This site on the DUF1064 domain-containing protein from Stenotrophomonas posed two chemical problems at once. It offered exposed aromatic and aliphatic side chains, which are costly to leave in water, beside lysines and arginines, which are costly to bury without a partner. An antibody Fv had to accommodate both.

Target sequence: MNKTEARYAQYLDALKTAGEVDWWAFESVKLRLAKRAWFTVDFVVRYVDGHIELHEVKGRKGERYWAEEDAKLKVKFAAESFPFWRVKVVWPGAGGVWREELF

Starting Fv: VH: EVQLVESGGGVVQPGRSLRLSCAASGFPFFLYLMHWVRQAPGKGPEWVAVINFDGSYTHSADSVKGRFTISRDNSFNTLYLQMNSLGPEDTAVYYCARSTPGGDPKIYGNLFDFWGQGTLVTVSS VL: QSVLTQPPSVSGAPGQRVTISCTGSSSNIGDDDDVHWYQQLPGRAPKLLIFDDDERASGVPDRFSGSKSGTSASLAITGLQTEDEAYYYCQSNGDNPASVVFGGGTKVTVL

Folding the sequences together gives this model.
Amino acid sequence: MNKTEARYAQYLDALKTAGEVDWWAFESVKLRLAKRAWFTVDFVVRYVDGHIELHEVKGRKGERYWAEEDAKLKVKFAAESFPFWRVKVVWPGAGGVWREELF
Amino acid sequence: EVQLVESGGGVVQPGRSLRLSCAASGFPFFLYLMHWVRQAPGKGPEWVAVINFDGSYTHSADSVKGRFTISRDNSFNTLYLQMNSLGPEDTAVYYCARSTPGGDPKIYGNLFDFWGQGTLVTVSS
Amino acid sequence: QSVLTQPPSVSGAPGQRVTISCTGSSSNIGDDDDVHWYQQLPGRAPKLLIFDDDERASGVPDRFSGSKSGTSASLAITGLQTEDEAYYYCQSNGDNPASVVFGGGTKVTVL
């Protein structure tokens, strides 16, 4: 777990204390995107209403985030392959506010 | 640490029913395709049934269709197998097996990356 | 008779290479069908050894390898060791893609 992921874990714990998140785990699932193509998700998040989200943490780059093109492709494939779960990229914004992009 | 612990096996008479449980821990059970696989004494494994992550899809082997029902309770991280109309041919060690995350076993595969230690069911008069 | 055919036994001396075949139909072991292999030690549950034809599961030594050609798959064990004495099962999808079939198993004996 890198520093950005550790900060996000602390944020998820705050959401648990606030009663929004029921459960979360780091690198707890490996998604099969295709034969011989696997994707380890940074965070699995279950909300108190029971819906599930998959969150990929990226580092801040300006007002957006940094990701290699193959990393973005894997997130897009995961969102298409697992439409019953919401897939997001999350990154730290200005002032320590977490930003997100739904895929 | 991933754990799957089966329980509920035992000796029953032909025609009776039995319910197996599998307690899961150490992974997000509610995302995974789960299976029951059985192994008769001295034989290879035989697939029994699959259930998708939220329980909305199930499929069973022809040998048990109509008699066995797979189910799950994601609140208690537990997989179940209800076995009705048991006969001697159902005598086996029953394993709970984890597959891959997802909703459709035809798309997400049926590899079994973790197995419990099994629970013995003996159907005998 | 199993849908997937394996030899009932193979044997080898320590340090030797053994191979185990797994033969099916084109509907079970075709170009688009994945074959998985399991090791079962005496008195234990099966354990995933090889998946997707040739990928080693976590913690599996590289002396285990898998391959697939036509309607057959093969598991190879090089540098055979006494702890490799076990049953080995191949697995693929059944005729219904949601179903699963196993081979009858191969006993590996270390001489």

Every structure and binding effect here was predicted by computation, and none should be taken as an experimental finding. Numbering runs sequentially along each chain. Antibody residues are marked heavy or light, and the others belong to the target.

At the start, the heavy chain covered a hydrophobic surface that included Trp23, Val29, Val44, Ile52, Phe84 and Trp85. Light-chain aspartates faced Arg32, Lys35 and Arg36, and both chains met at Trp38. Each mutant was built on the current lead, initially this design, and compared with it.

## Heavy Phe53 to Leu

When heavy Phe53 to Leu was introduced, predicted binding weakened sharply. The phenylalanine, in CDR-H2, had rested against Phe84 and Trp85, whereas the mutant could not be placed with confidence. Leucine is hydrophobic too, but probably lacked the broad, flat face suited to these rings.

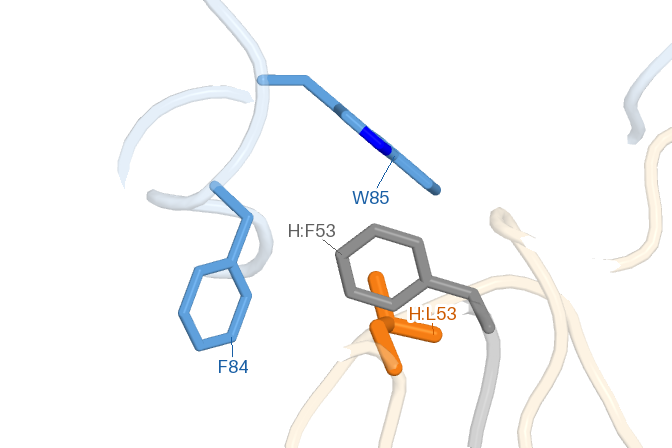
Heavy Phe53 to Leu beside target Phe84 and Trp85, with the old side chain gray, the new one orange and target residues blue, as in all the close-ups. Here and below, any dashes link polar atoms that lie close in one sampled model; only those that persist from model to model count as bonds in the text.

## Heavy Leu31 to Trp

Grafting heavy Leu31 to Trp onto the current lead greatly loosened its modelled grip. This CDR-H1 leucine had nestled among Val29, Val44, Ile52 and Trp85. No reliable pose emerged for the mutant, but an indole was plausibly too large for so enclosed a position.

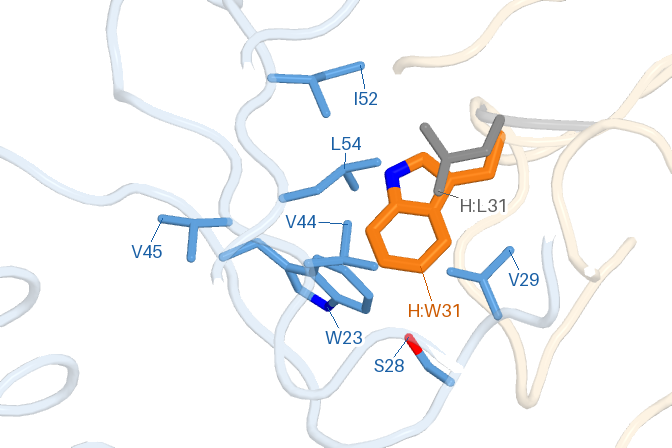
Heavy Leu31 to Trp, laid onto the earlier design's pose, among target residues including Val29, Val44 and Ile52.

## Heavy Tyr32 to Gln

With heavy Tyr32 to Gln, the antibody was predicted to bind far less tightly. The CDR-H1 tyrosine had leaned on Val29, and the mutant's binding mode was uncertain. A flexible amide would cover a valine poorly, though the ring may also have supported its own loop.

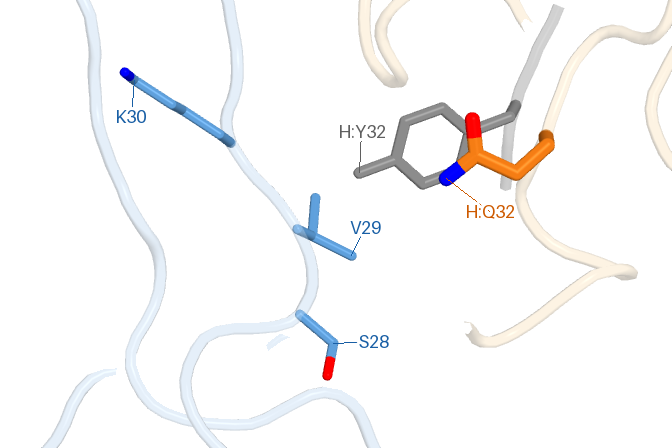
Heavy Tyr32 to Gln near target Ser28, Val29 and Lys30.

## Heavy Phe30 to Tyr

Introducing heavy Phe30 to Tyr made computed binding much weaker. The phenylalanine, also in CDR-H1, had lain against Trp23, Val44, Arg46 and Ile52. Without a trustworthy mutant pose, I could only suspect that the added hydroxyl was awkward to accommodate in these largely nonpolar surroundings.

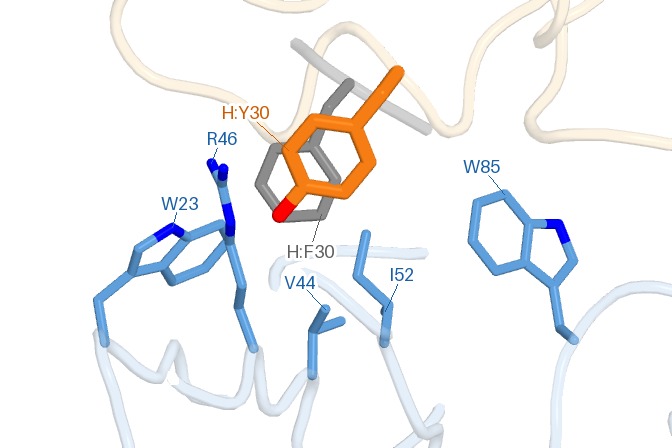
Heavy Phe30 to Tyr with target Trp23, Val44, Arg46, Ile52 and Trp85.

## Heavy Phe53 to Trp

Grafting on heavy Phe53 to Trp improved the predicted grip, and this mutant became the current lead. The indole kept the contacts with Phe84 and Trp85 and also reached Ile52. Taken with the leucine result, that suggested this position rewarded a wide aromatic surface.

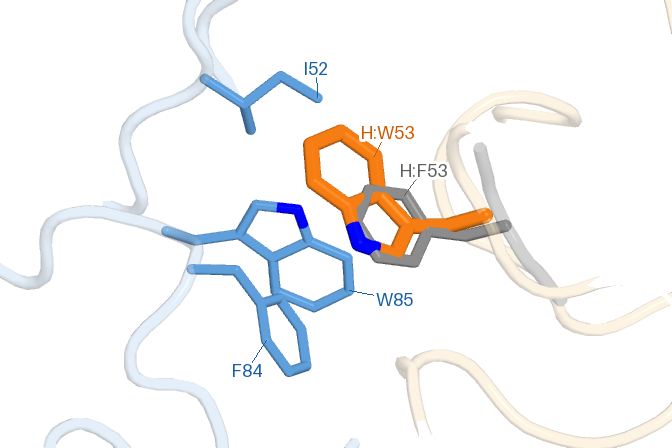
Heavy Phe53 to Trp with target Ile52, Phe84 and Trp85.

## Heavy Gly102 to Asn

With heavy Gly102 to Asn, the modelled antibody bound far less tightly. This CDR-H3 glycine had only grazed Phe82, Phe84 and Trp85, and the mutant gave no dependable pose. There may have been no room for a side chain, especially a polar one, or the loop may have needed glycine's conformational freedom.

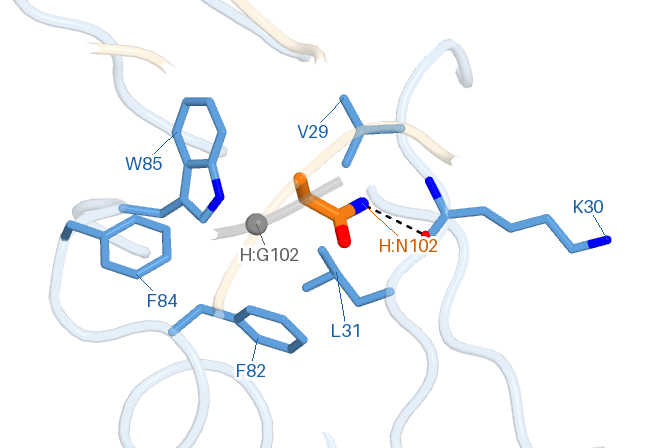
Heavy Gly102 to Asn near target residues including Phe82, Phe84 and Trp85.

## Heavy Phe30 to Tyr and light Asp53 to Glu

When heavy Phe30 to Tyr and light Asp53 to Glu were introduced together, predicted binding fell steeply. The tyrosine still met Trp23, Arg46 and Ile52, and the CDR-L2 glutamate preserved the salt bridge to Lys35. Elsewhere, heavy Tyr108 gained a backbone hydrogen bond to Arg32, but heavy Leu31 lost Val29, heavy Trp53 lost Ile52, and light Glu55 no longer lay against Arg36.

The tyrosine was the likelier culprit, given its earlier showing alone, but the glutamate was never tested separately.

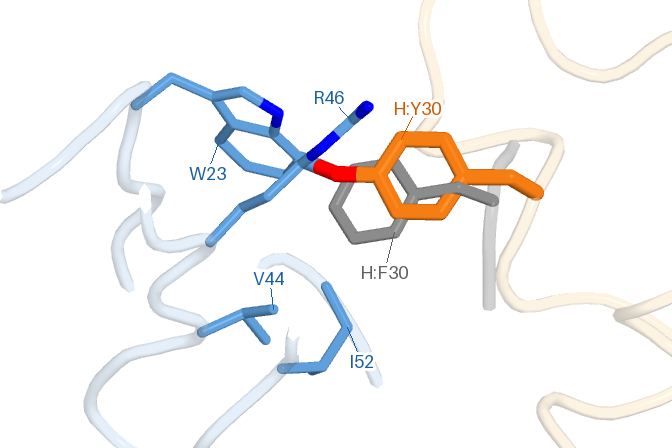
Heavy Phe30 to Tyr, one of the paired swaps, with target Trp23, Val44, Arg46 and Ile52.

## Heavy Trp53 to Phe and heavy Ile107 to Ser

Grafting heavy Trp53 to Phe and heavy Ile107 to Ser onto the current lead loosened its computed grip severely and left the pose unresolved. The first swap gave up the indole that had spanned Ile52, Phe84 and Trp85. The second removed a CDR-H3 side chain with no persistent target contact. Since the starting design had docked with phenylalanine, the isoleucine may have mattered indirectly, perhaps by bracing its loop.

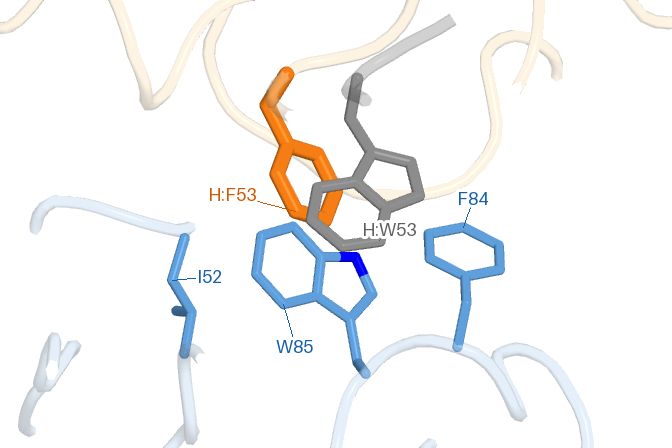
Heavy Trp53 to Phe, one of the paired swaps, with target Ile52, Phe84 and Trp85.

## Light Asp52 to Glu

With light Asp52 to Glu, the antibody was predicted to bind more tightly, and the swap was carried forward. The CDR-L2 aspartate had formed a salt bridge with Arg32 and lain against Lys35. Glutamate kept both interactions, hydrogen-bonded to the Arg36 backbone, and met Trp38 through both packing and a hydrogen bond. The extra methylene apparently brought the same charge within reach of more partners.

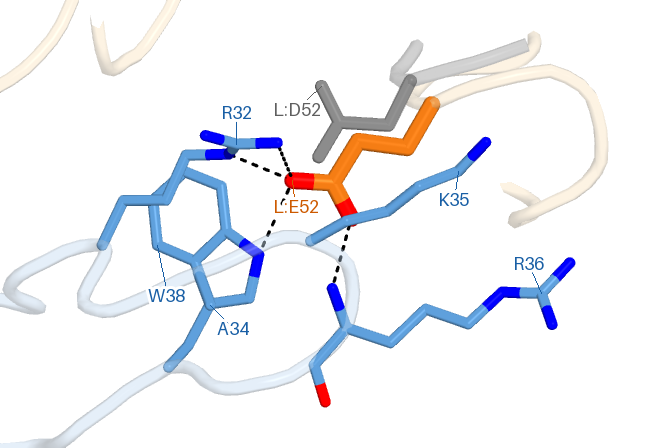
Light Asp52 to Glu with target Arg32, Ala34, Lys35, Arg36 and Trp38.

## Heavy Tyr108 to Ala

Introducing heavy Tyr108 to Ala left predicted binding about the same, and the current lead stood. This CDR-H3 tyrosine had rested on Ser81, while alanine merely brushed Arg32, and light Glu55 lost its packing against Arg36. Despite its size, the ring seemed to contribute little overall.

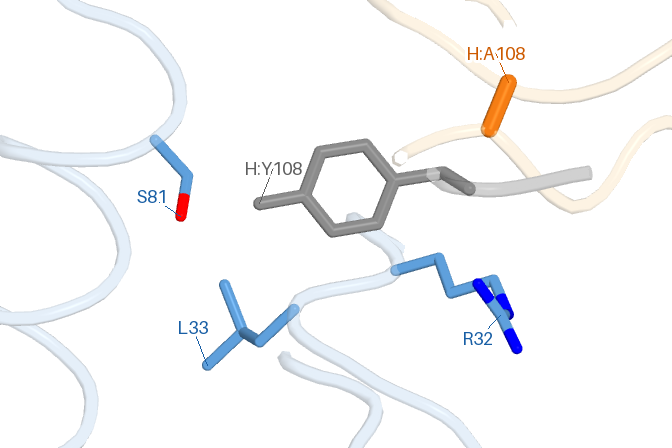
Heavy Tyr108 to Ala near target Arg32, Leu33 and Ser81.

## Heavy Tyr108 to Ala and light Asp34 to Glu

Grafting on heavy Tyr108 to Ala together with light Asp34 to Glu improved the modelled grip, and both swaps entered the current lead. The alanine gave up Ser81 and found no lasting partner. In CDR-L1, the aspartate had formed salt bridges with Arg32 and Lys35; glutamate kept the Arg32 bridge and packed against Lys35 instead. Light Glu52 gained a hydrogen bond from its own backbone to Arg36, while light Glu55 again lost its packing there.

Because the alanine alone had been neutral, the glutamate probably supplied the gain. It did so despite giving up a salt bridge, perhaps by letting the neighboring acidic loop settle better.

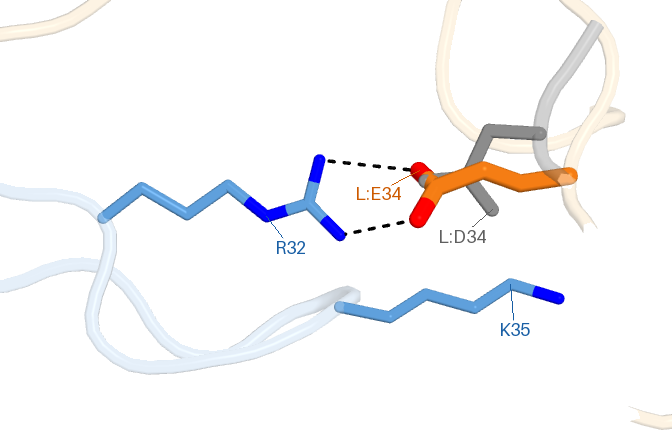
Light Asp34 to Glu, one of the paired swaps, with target Arg32 and Lys35.

## Heavy Trp53 to Glu

With heavy Trp53 to Glu, computed binding was far weaker. In place of an indole covering Ile52, Phe84 and Trp85, the glutamate scarcely reached Trp85, and heavy Pro101 lost that residue too. The swap removed nonpolar surface and probably left a charge without a partner, some way from the target's basic patch.

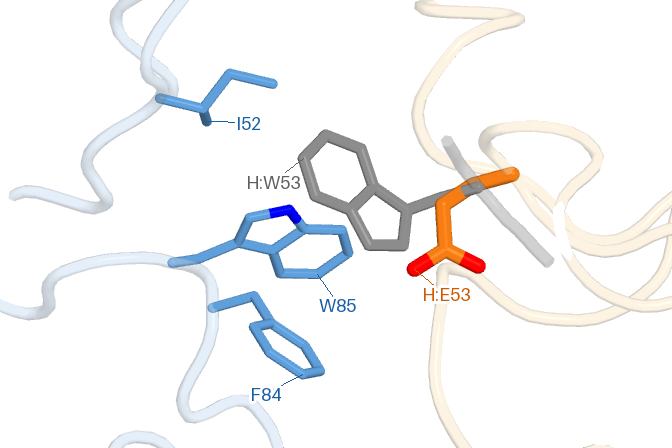
Heavy Trp53 to Glu with target Ile52, Phe84 and Trp85.

## Light Glu52 to Asp

When light Glu52 to Asp was introduced, predicted binding weakened. Aspartate retained the Arg32 salt bridge, the Lys35 packing and the hydrogen bonds with Arg36, but lost both its packing and its hydrogen bond with Trp38. Light Glu55 also lost a salt bridge to Arg36. This reversal supported the idea that reaching Trp38 was much of glutamate's advantage.

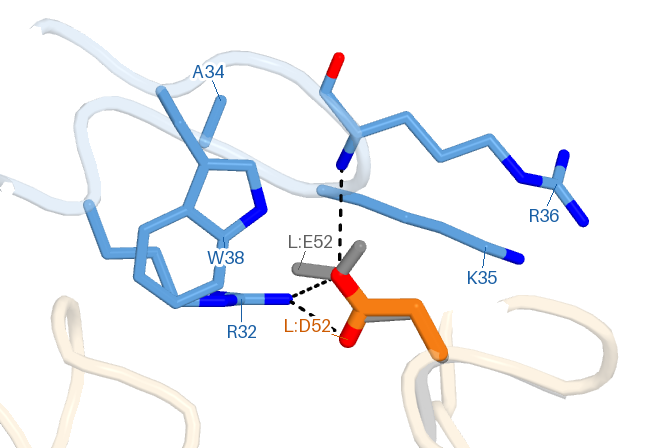
Light Glu52 to Asp with target Arg32, Ala34, Lys35, Arg36 and Trp38.

## Heavy Leu111 to Val

Grafting on heavy Leu111 to Val loosened the predicted grip. The CDR-H3 leucine had sat against Trp38, which the shorter valine hardly reached. A new contact between heavy Pro101 and Lys30 evidently did not compensate, so length seemed to matter here as well as hydrophobicity.

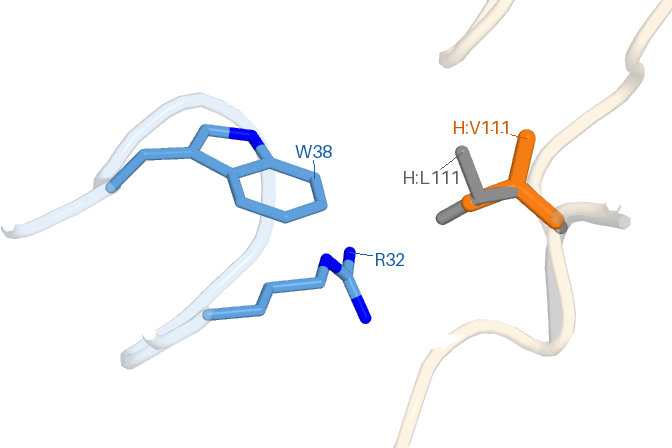
Heavy Leu111 to Val with target Arg32 and Trp38.

## Heavy Gly103 to Tyr

With heavy Gly103 to Tyr, the antibody bound far less tightly in the model. This CDR-H3 glycine had only skimmed Phe84, whereas tyrosine lay against Arg32 and Trp38. Heavy Leu31 picked up Trp23, heavy Asp54 met Phe84, and heavy Gly102 formed a backbone-to-backbone hydrogen bond with Arg32. However, heavy Leu31 and heavy Trp53 both lost Ile52, and heavy Pro101 lost target Leu31. The new contacts appeared to come at the expense of the established hydrophobic fit.

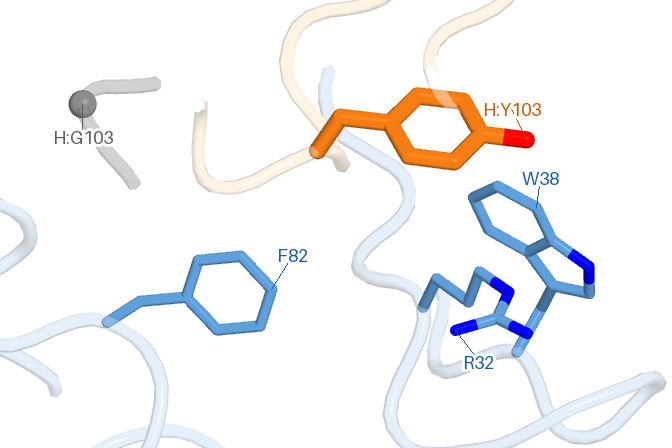
Heavy Gly103 to Tyr, with the old binder laid onto the new pose, near target Arg32, Trp38 and Phe82.

## Heavy Gly103 to Val

Introducing heavy Gly103 to Val weakened predicted binding greatly. Valine, like glycine, made only glancing contact with Phe84. Heavy Pro101 gained Lys30, but heavy Trp53 again lost Ile52. These small changes hardly explained so large a drop. As both replacements fared badly, the loop may have depended on a backbone shape that glycine adopts more easily.

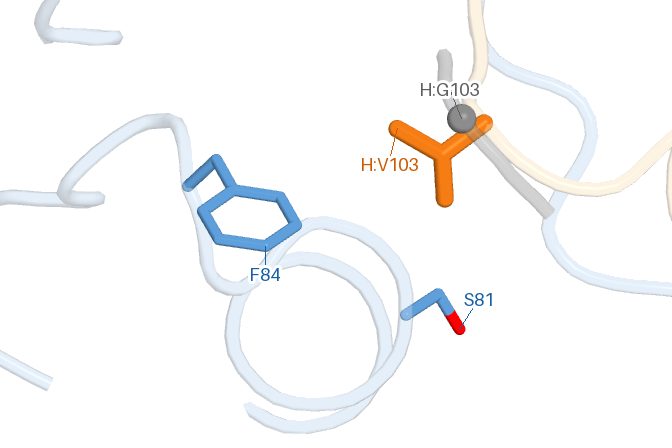
Heavy Gly103 to Val near target Ser81 and Phe84.

## The final design

The best design overall carried heavy Phe53 to Trp, heavy Tyr108 to Ala, light Asp34 to Glu and light Asp52 to Glu. It was predicted to bind far better than the starting Fv, with a confidently modelled interface.

Final Fv: VH: EVQLVESGGGVVQPGRSLRLSCAASGFPFFLYLMHWVRQAPGKGPEWVAVINWDGSYTHSADSVKGRFTISRDNSFNTLYLQMNSLGPEDTAVYYCARSTPGGDPKIAGNLFDFWGQGTLVTVSS VL: QSVLTQPPSVSGAPGQRVTISCTGSSSNIGDDDEVHWYQQLPGRAPKLLIFEDDERASGVPDRFSGSKSGTSASLAITGLQTEDEAYYYCQSNGDNPASVVFGGGTKVTVL

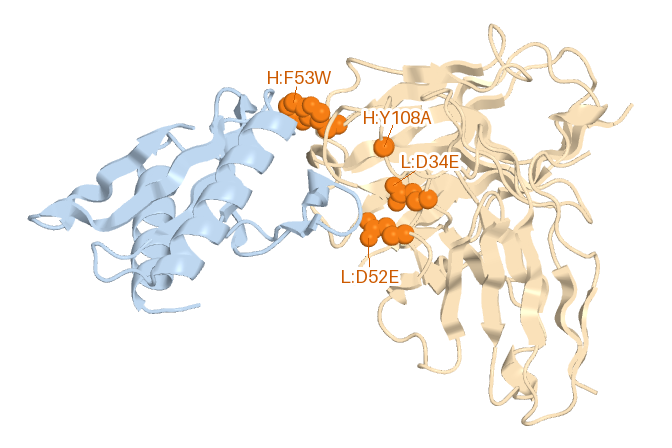
The whole final complex, with the target pale blue, the binder pale orange and the side chains that differ from the start as orange spheres.

## What this target wanted from a binder

On the hydrophobic surface, the predictions favored closely fitted side chains: phenylalanine at heavy 30 against Trp23 and Ile52, leucine at heavy 31 among Val29, Val44, Ile52 and Trp85, tyrosine at heavy 32 on Val29, and tryptophan at heavy 53 spanning Ile52, Phe84 and Trp85. In CDR-H3 they favored glycines at heavy 102 and 103 and a leucine at heavy 111 long enough to reach Trp38, while the ring at heavy 108 was dispensable.

At the basic patch, they favored acids with the right reach: glutamate at light 52, linking Arg32 with Trp38, and probably glutamate at light 34. Light Asp53, Asp54 and Glu55 paired with Lys35 and Arg36, though none was varied alone.

The predictions argued against a hydroxyl at heavy 30, tryptophan's bulk at heavy 31, glutamine at heavy 32, a smaller or charged residue at heavy 53, shorter side chains against Trp38, and replacing either of those glycines, even when doing so offered new contacts.